# Minibinder variants against a PIN domain nuclease

The target is a PIN domain nuclease from Cyanobacteriota.

Target sequence: MALTQALILLDTNVVLYWLGGRLAKPLPSGQYFVSVITEIELLSYPNLSSDEDTQIRDFLSKITVVGIESSIKELAIALRKQYRLRLPDAIIAAIAQSLNATLFTNDVRLANLVGVNAQSVQIL

Starting binder sequence: SNLEGLSPAAFIATTRWYLEQAQRLLELYENNGGDPREPEDAEMMRTFRGMIREARRLLRELQ

Predicted complex (target, then binder):
Amino acid sequence: MALTQALILLDTNVVLYWLGGRLAKPLPSGQYFVSVITEIELLSYPNLSSDEDTQIRDFLSKITVVGIESSIKELAIALRKQYRLRLPDAIIAAIAQSLNATLFTNDVRLANLVGVNAQSVQIL
Amino acid sequence: SNLEGLSPAAFIATTRWYLEQAQRLLELYENNGGDPREPEDAEMMRTFRGMIREARRLLRELQ
Repeated sequence: MALTQALILLDTNVVLYWLGGRLAKPLPSGQYFVSVITEIELLSYPNLSSDEDTQIRDFLSKITVVGIESSIKELAIALRKQYRLRLPDAIIAAIAQSLNATLFTNDVRLANLVGVNAQSVQIL
Repeated sequence: SNLEGLSPAAFIATTRWYLEQAQRLLELYENNGGDPREPEDAEMMRTFRGMIREARRLLRELQ
């Protein structure tokens, strides 16, 4: 069966690299997602300037933000216990599994999780 | 603005969605190994509590 569209989940650091112009190559075509935890981390960053806040909000308006449903919550708890992940990482991994999305991350711990398809990014 | 151009109904629905997300995240941290002594966890839980307070304030003001 041919894929109709790639589903792509970005972790918080990859979003920061993208917004900072630090990705060596453009990310592939597809449907883009971030976790609501990534949205909160980005918008609660200390000393965020108004220009940075606007840039982040403009970016988020163009992609899908995935909330915490009970199935994602239960999966995040299991992944945290099994792999001793920080809660933001466990939530992001749970979303990747739930959507069957490719997670773009340079975090080796996330890339090594069973049931998570991960891709690294090249940084300038 | 976060809700520029939204109808009042859409603004209320969006605000309720973020209230629910913050509540679920706070519960997850409190019940599943969030450590208020760890700076990152404390900061996240503080953020979720602030989101809950602000969302409740906005919803009260729209009644």

All structures and binding effects here are computed rather than measured, so they may be mistaken.

## 1. L25Q and E40W

The starting binder is the first template. Its L25, on helix 1, rests against target I37 and I68, while its E40, on helix 2, forms a salt bridge with target R86. The variant is predicted to bind far worse. No reliable pose emerges. Burying a polar amide between two isoleucines is a likely cost, though the bulky tryptophan may contribute.

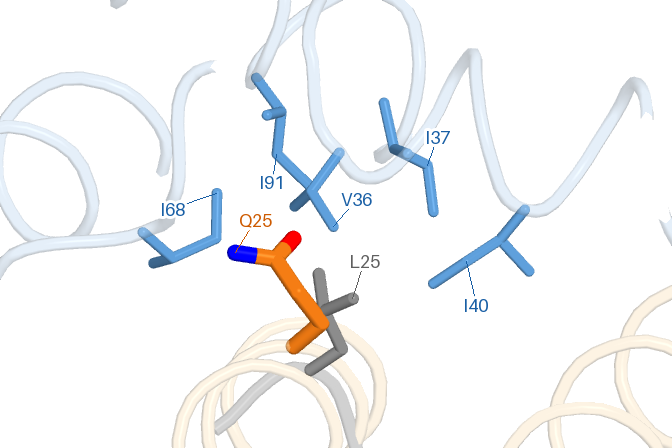
L25Q overlaid on the template's pose, with the old side chain gray, the new one orange, and target V36, I37, I40, I68 and I91 blue. Only one of the repeated predictions is pictured each time, with dashes for its possible hydrogen bonds; the text counts only contacts that most of the models share.

## 2. L28F and M44T

Binder L28, on helix 1, sits among target I77, L87 and I91, and binder M44, on helix 2, lies against target I37 and E41. The modelled interaction gets much weaker, and the binder's placement becomes uncertain. A rigid ring may not fit the leucine's space, or threonine may be too short to replace methionine.

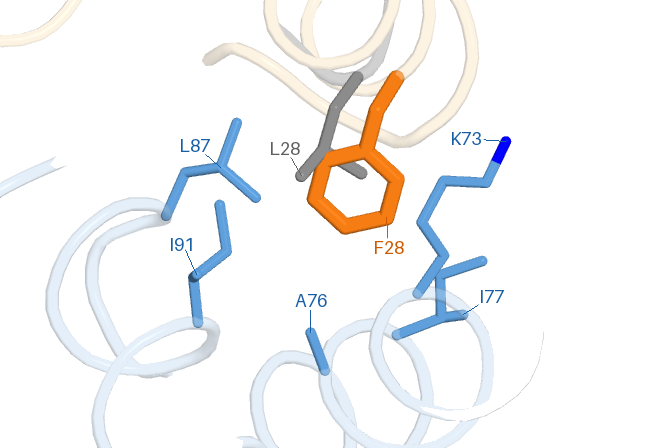
L28F with target K73, A76, I77, L87 and I91.

## 3. E40Q and M51R

These mutations neutralize binder E40, the partner of target R86, and put a charge in place of M51, which touches target I40 from helix 2. The predicted effect is strongly negative. There is no dependable pose to inspect, but arginine probably makes a poor cover for a hydrophobic isoleucine. The lost acid could add to the cost.

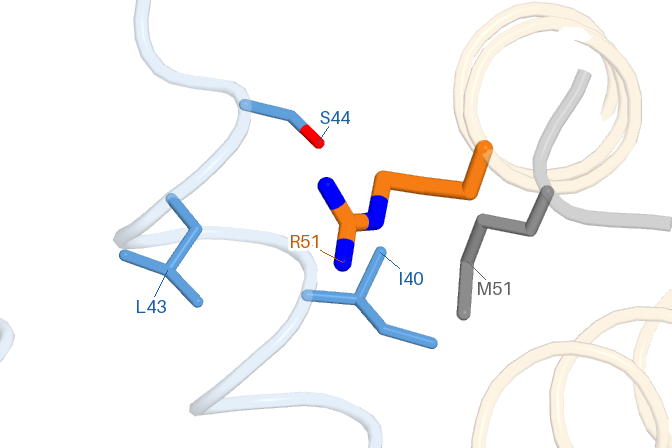
M51R near target I40, L43 and S44.

## 4. N32H

N32, in the loop between the binder's helices, touches target I77 and makes a backbone hydrogen bond to target R80. Histidine here is predicted to be helpful, and the variant becomes the template. H32 keeps both contacts, while binder L28 trades target L87 for K73. The ring may cover I77 better than the small amide, although the contacts alone do not explain the gain.

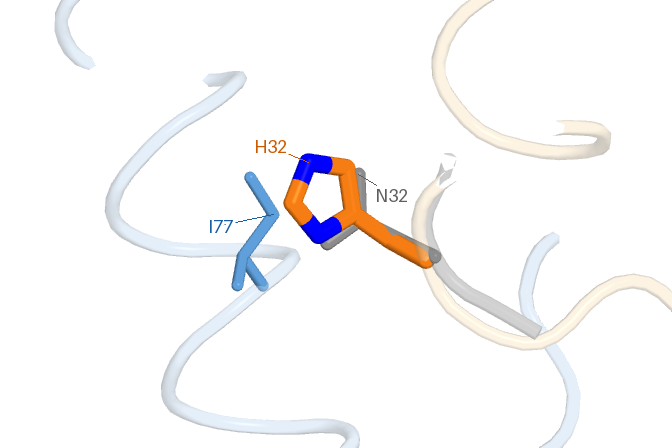
N32H beside target I77.

## 5. Y18R and L25M

On helix 1, binder Y18 leans on target E39 and hydrogen bonds to it, and L25 meets target I37 and I68. Predicted binding is far worse with this pair, which yields no trustworthy pose. Arginine could in principle pair with E39, but it gives up the aromatic surface. Flexible methionine may also fill the gap between the isoleucines less snugly than leucine.

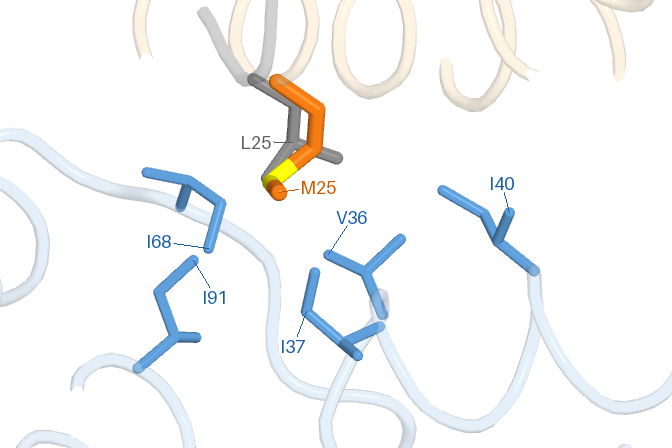
L25M among target V36, I37, I40, I68 and I91.

## 6. Q21F and G34Y

Binder Q21, on helix 1, lies over target V36 and G67 and hydrogen bonds to the backbone of target I68. G34, in the binder's loop, only grazes target R80 and L87. Together the mutations are predicted to be very harmful, leaving the complex without a clear arrangement. Phenylalanine cannot supply glutamine's side-chain hydrogen bond, and the loop may need glycine's flexibility. Either could account for the loss.

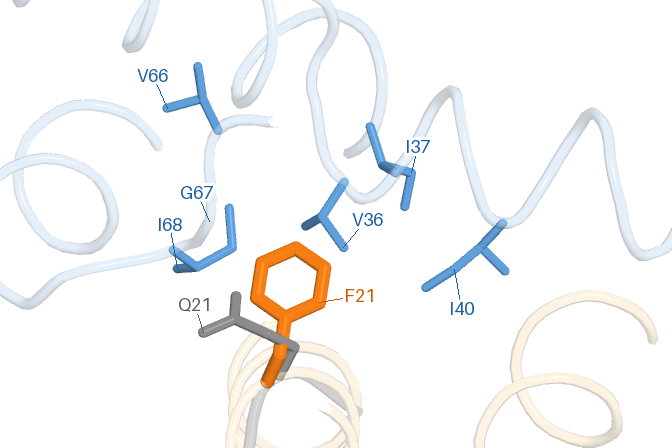
Q21F overlaid on the template's pose, with target V36, I37, I40, V66, G67 and I68.

## 7. L25A and Y29I

Both side chains shrink on binder helix 1, where L25 contacts target I37 and I68 and Y29 contacts target L87. The modelled interaction weakens sharply. A25 hardly reaches target I37, I68 and L87, whereas I29 still meets L87. Binder M44 also shifts from target I37 to P88. A hollow left by alanine seems the likeliest cause, though the mutations are not separated.

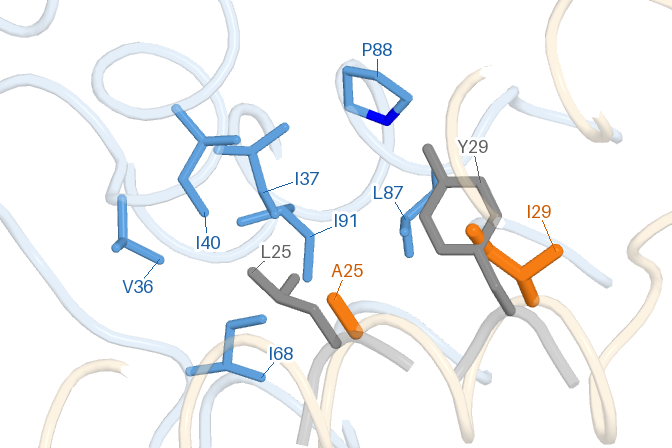
L25A and Y29I with target residues including I37, I68, L87 and P88.

## 8. E40D and M51F

This variant shortens the binder acid that pairs with target R86 and puts a ring in place of the methionine on target I40. It is predicted to bind much worse. D40 preserves the salt bridge, but F51 has no lasting contact with the target. That suggests lost packing at I40 as the cause, although the shorter acid could also strain the fit.

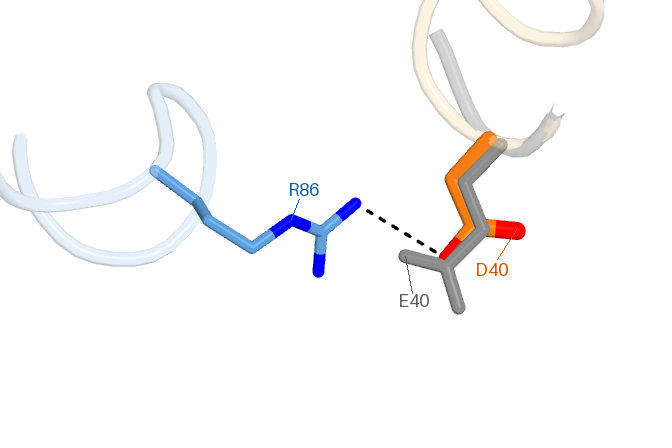
E40D beside target R86.

## 9. L28R

In the template, binder L28 nestles against target K73, I77 and I91. Changing it alone to arginine has a large negative predicted effect. The variant has no well-defined pose. Most likely the positive charge is costly to bury against two isoleucines, and the nearby lysine may repel it.

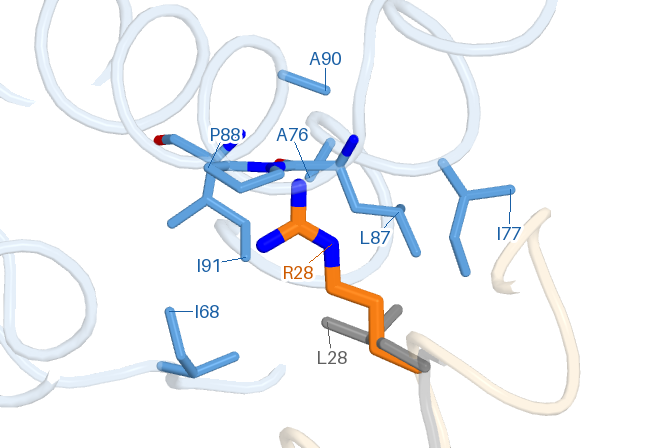
L28R overlaid on the template's pose, with target residues including I68, I77, L87 and I91.

## 10. R24I and E43M

Binder R24, on helix 1, touches target I68 and hydrogen bonds to its backbone. E43, on binder helix 2, just brushes target P46. The modelled interaction gets stronger, and both mutations enter the template.

I24 gives up the hydrogen bond and lies against target I68 and K73, while M43 finds no steady partner. Elsewhere, binder M44 loses target I37, and binder E40 comes close to the like-charged target E41. The gain plausibly comes from nonpolar packing at 24 and the removal of a positive charge near K73, but neither mutation is tested alone.

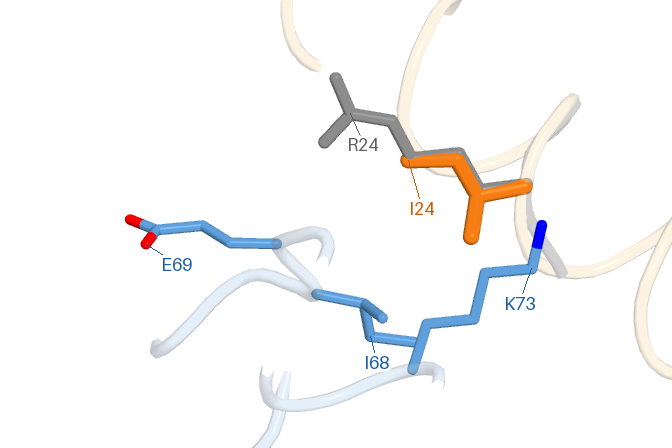
R24I with target I68, E69 and K73.

## 11. L28Q and M44L

Binder L28 contacts target K73, I77 and I91, and binder M44 now rests on target E41. The predicted effect of replacing both is strongly negative. Q28 keeps K73 and I77 but exchanges I91 for L87, and L44 only skims target E41 and P88. Binder L25 also loses target I37, and the salt bridge from binder E27 to target K73 disappears. A polar group in the hydrophobic patch, a shorter reach at 44, or both may unsettle the neighbouring contacts.

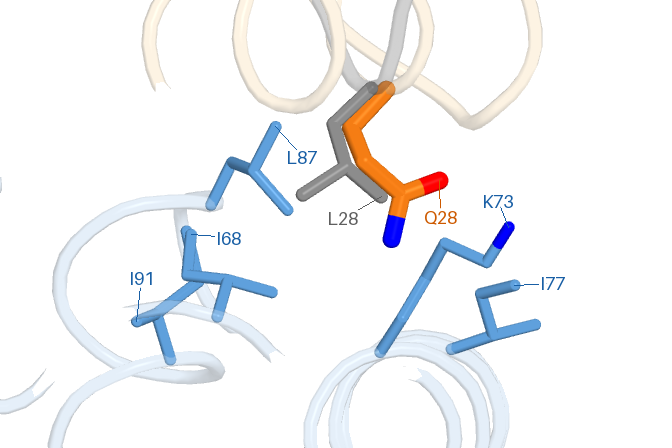
L28Q among target I68, K73, I77, L87 and I91.

## 12. L28R

Arginine again replaces the binder leucine lying against target K73, I77 and I91, now in a template carrying I24 and M43. This variant too is predicted to bind far worse and cannot be placed reliably. Removing the nearby R24 does not make room for a charge here, which suggests that the mismatch is with the target patch itself.

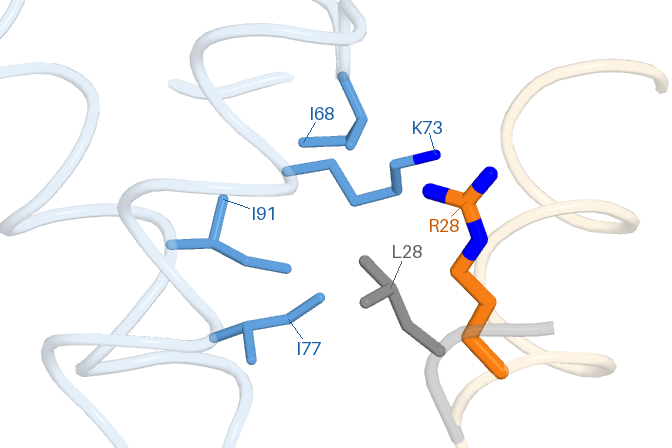
L28R with target I68, K73, I77 and I91.

## 13. Y18S and H32D

Binder Y18 offers packing and a hydrogen bond to target E39, while H32 touches target I77 and has a backbone hydrogen bond to R80. The pair is predicted to be harmful, though less severely than the earlier losses. S18 has no stable target contact, whereas D32 retains both of histidine's. Serine is probably too short to reach E39, but a charge beside I77 may also cost something.

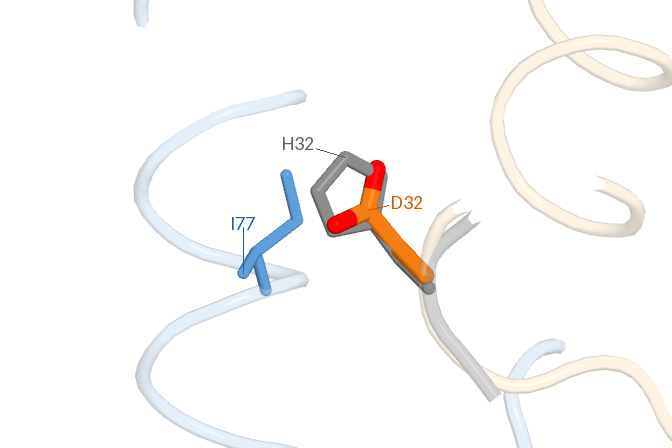
H32D beside target I77.

## 14. F11K and M43H

Neither binder F11, on helix 1, nor M43, on helix 2, holds a steady contact with the target. With both mutated, the binder is predicted to bind better, and it becomes the template. H43 settles against target S44 and P46 and hydrogen bonds to both the side chain and backbone of S44. Binder T47 now meets S44 too, while K11 gains no partner. Histidine's polar ring is the likely source of the gain, though an indirect effect of K11 remains possible.

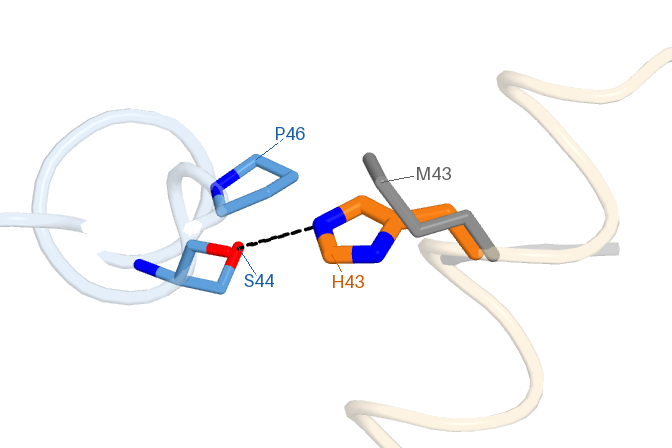
M43H with target S44 and P46.

## 15. E27D

E27, on binder helix 1, forms a salt bridge with target K73. Shortening it by one carbon leaves the modelled interaction about the same, and the template keeps E27. D27 makes the same bridge, presumably because the flexible lysine can reach either acid.

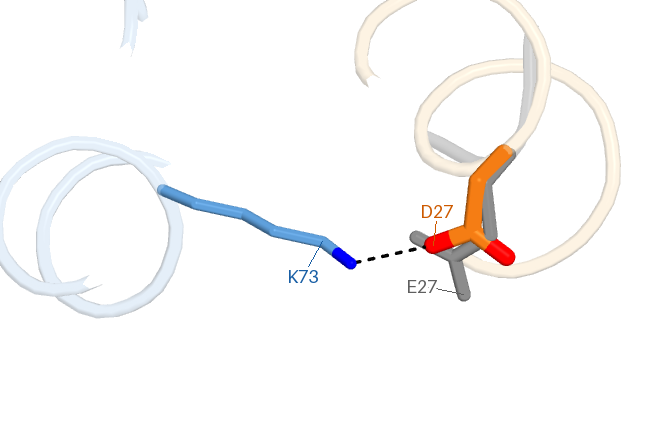
E27D beside target K73.

## 16. L28M and E40V

The mutations replace binder L28, against target K73, I77 and I91, and binder E40, paired with target R86. They are predicted to be harmless but bring no clear gain, so the template stays. M28 contacts target I68, K73 and I91, and V40 scarcely reaches R86. Methionine seems nonpolar and pliable enough for this patch. The salt bridge appears dispensable here, although opposing effects could be cancelling.

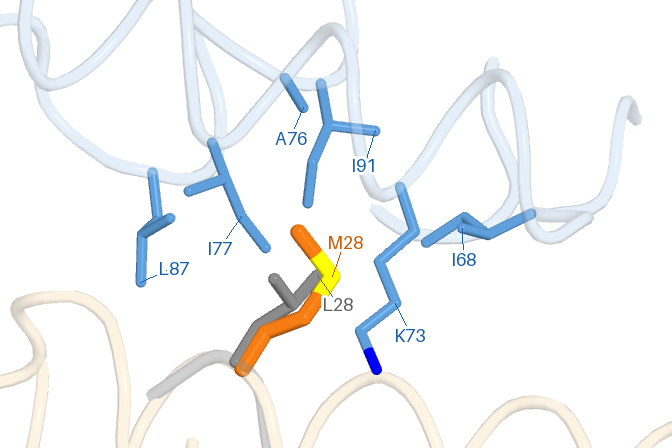
L28M among target I68, K73, A76, I77, L87 and I91.

## The resulting design

Variant 14 is the best overall and is predicted to bind far better than the start, with a confidently modelled interface. It carries F11K, R24I, N32H and E43H.

Final binder sequence: SNLEGLSPAAKIATTRWYLEQAQILLELYENHGGDPREPEDAHMMRTFRGMIREARRLLRELQ

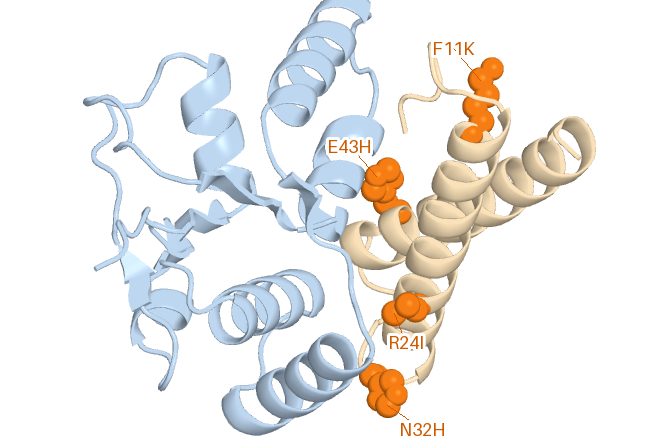
The whole final complex, with the target pale blue, the binder pale orange, and side chains that differ from the start as orange spheres.

## What this target wants from a binder

The predictions favor medium-sized aliphatic side chains on binder helix 1, facing target I37, I68, I77 and I91. The evidence is clearest at binder position 28, where leucine fits, methionine appears tolerated, and arginine alone is very harmful. Isoleucine at 24 and leucine at 25 are also favored, on evidence from paired mutations. From helix 2, binder M44, F48 and M51 cover target I40.

Around this core, the favored binder residues combine packing with hydrogen bonds: Y18 at target E39, Q21 at the target's G67–I68 loop, H32 at target I77 and R80, and H43 at target S44 and P46. Either acid at binder 27 serves target K73, while the bridge from binder 40 to target R86 looks optional.

The predictions argue against a positive charge at binder 28. More tentatively, because the mutations come in pairs, they disfavor polar or aromatic residues there, glutamine, alanine or methionine at 25, and the tested replacements of binder Y18, Q21, Y29, G34, M44 and M51.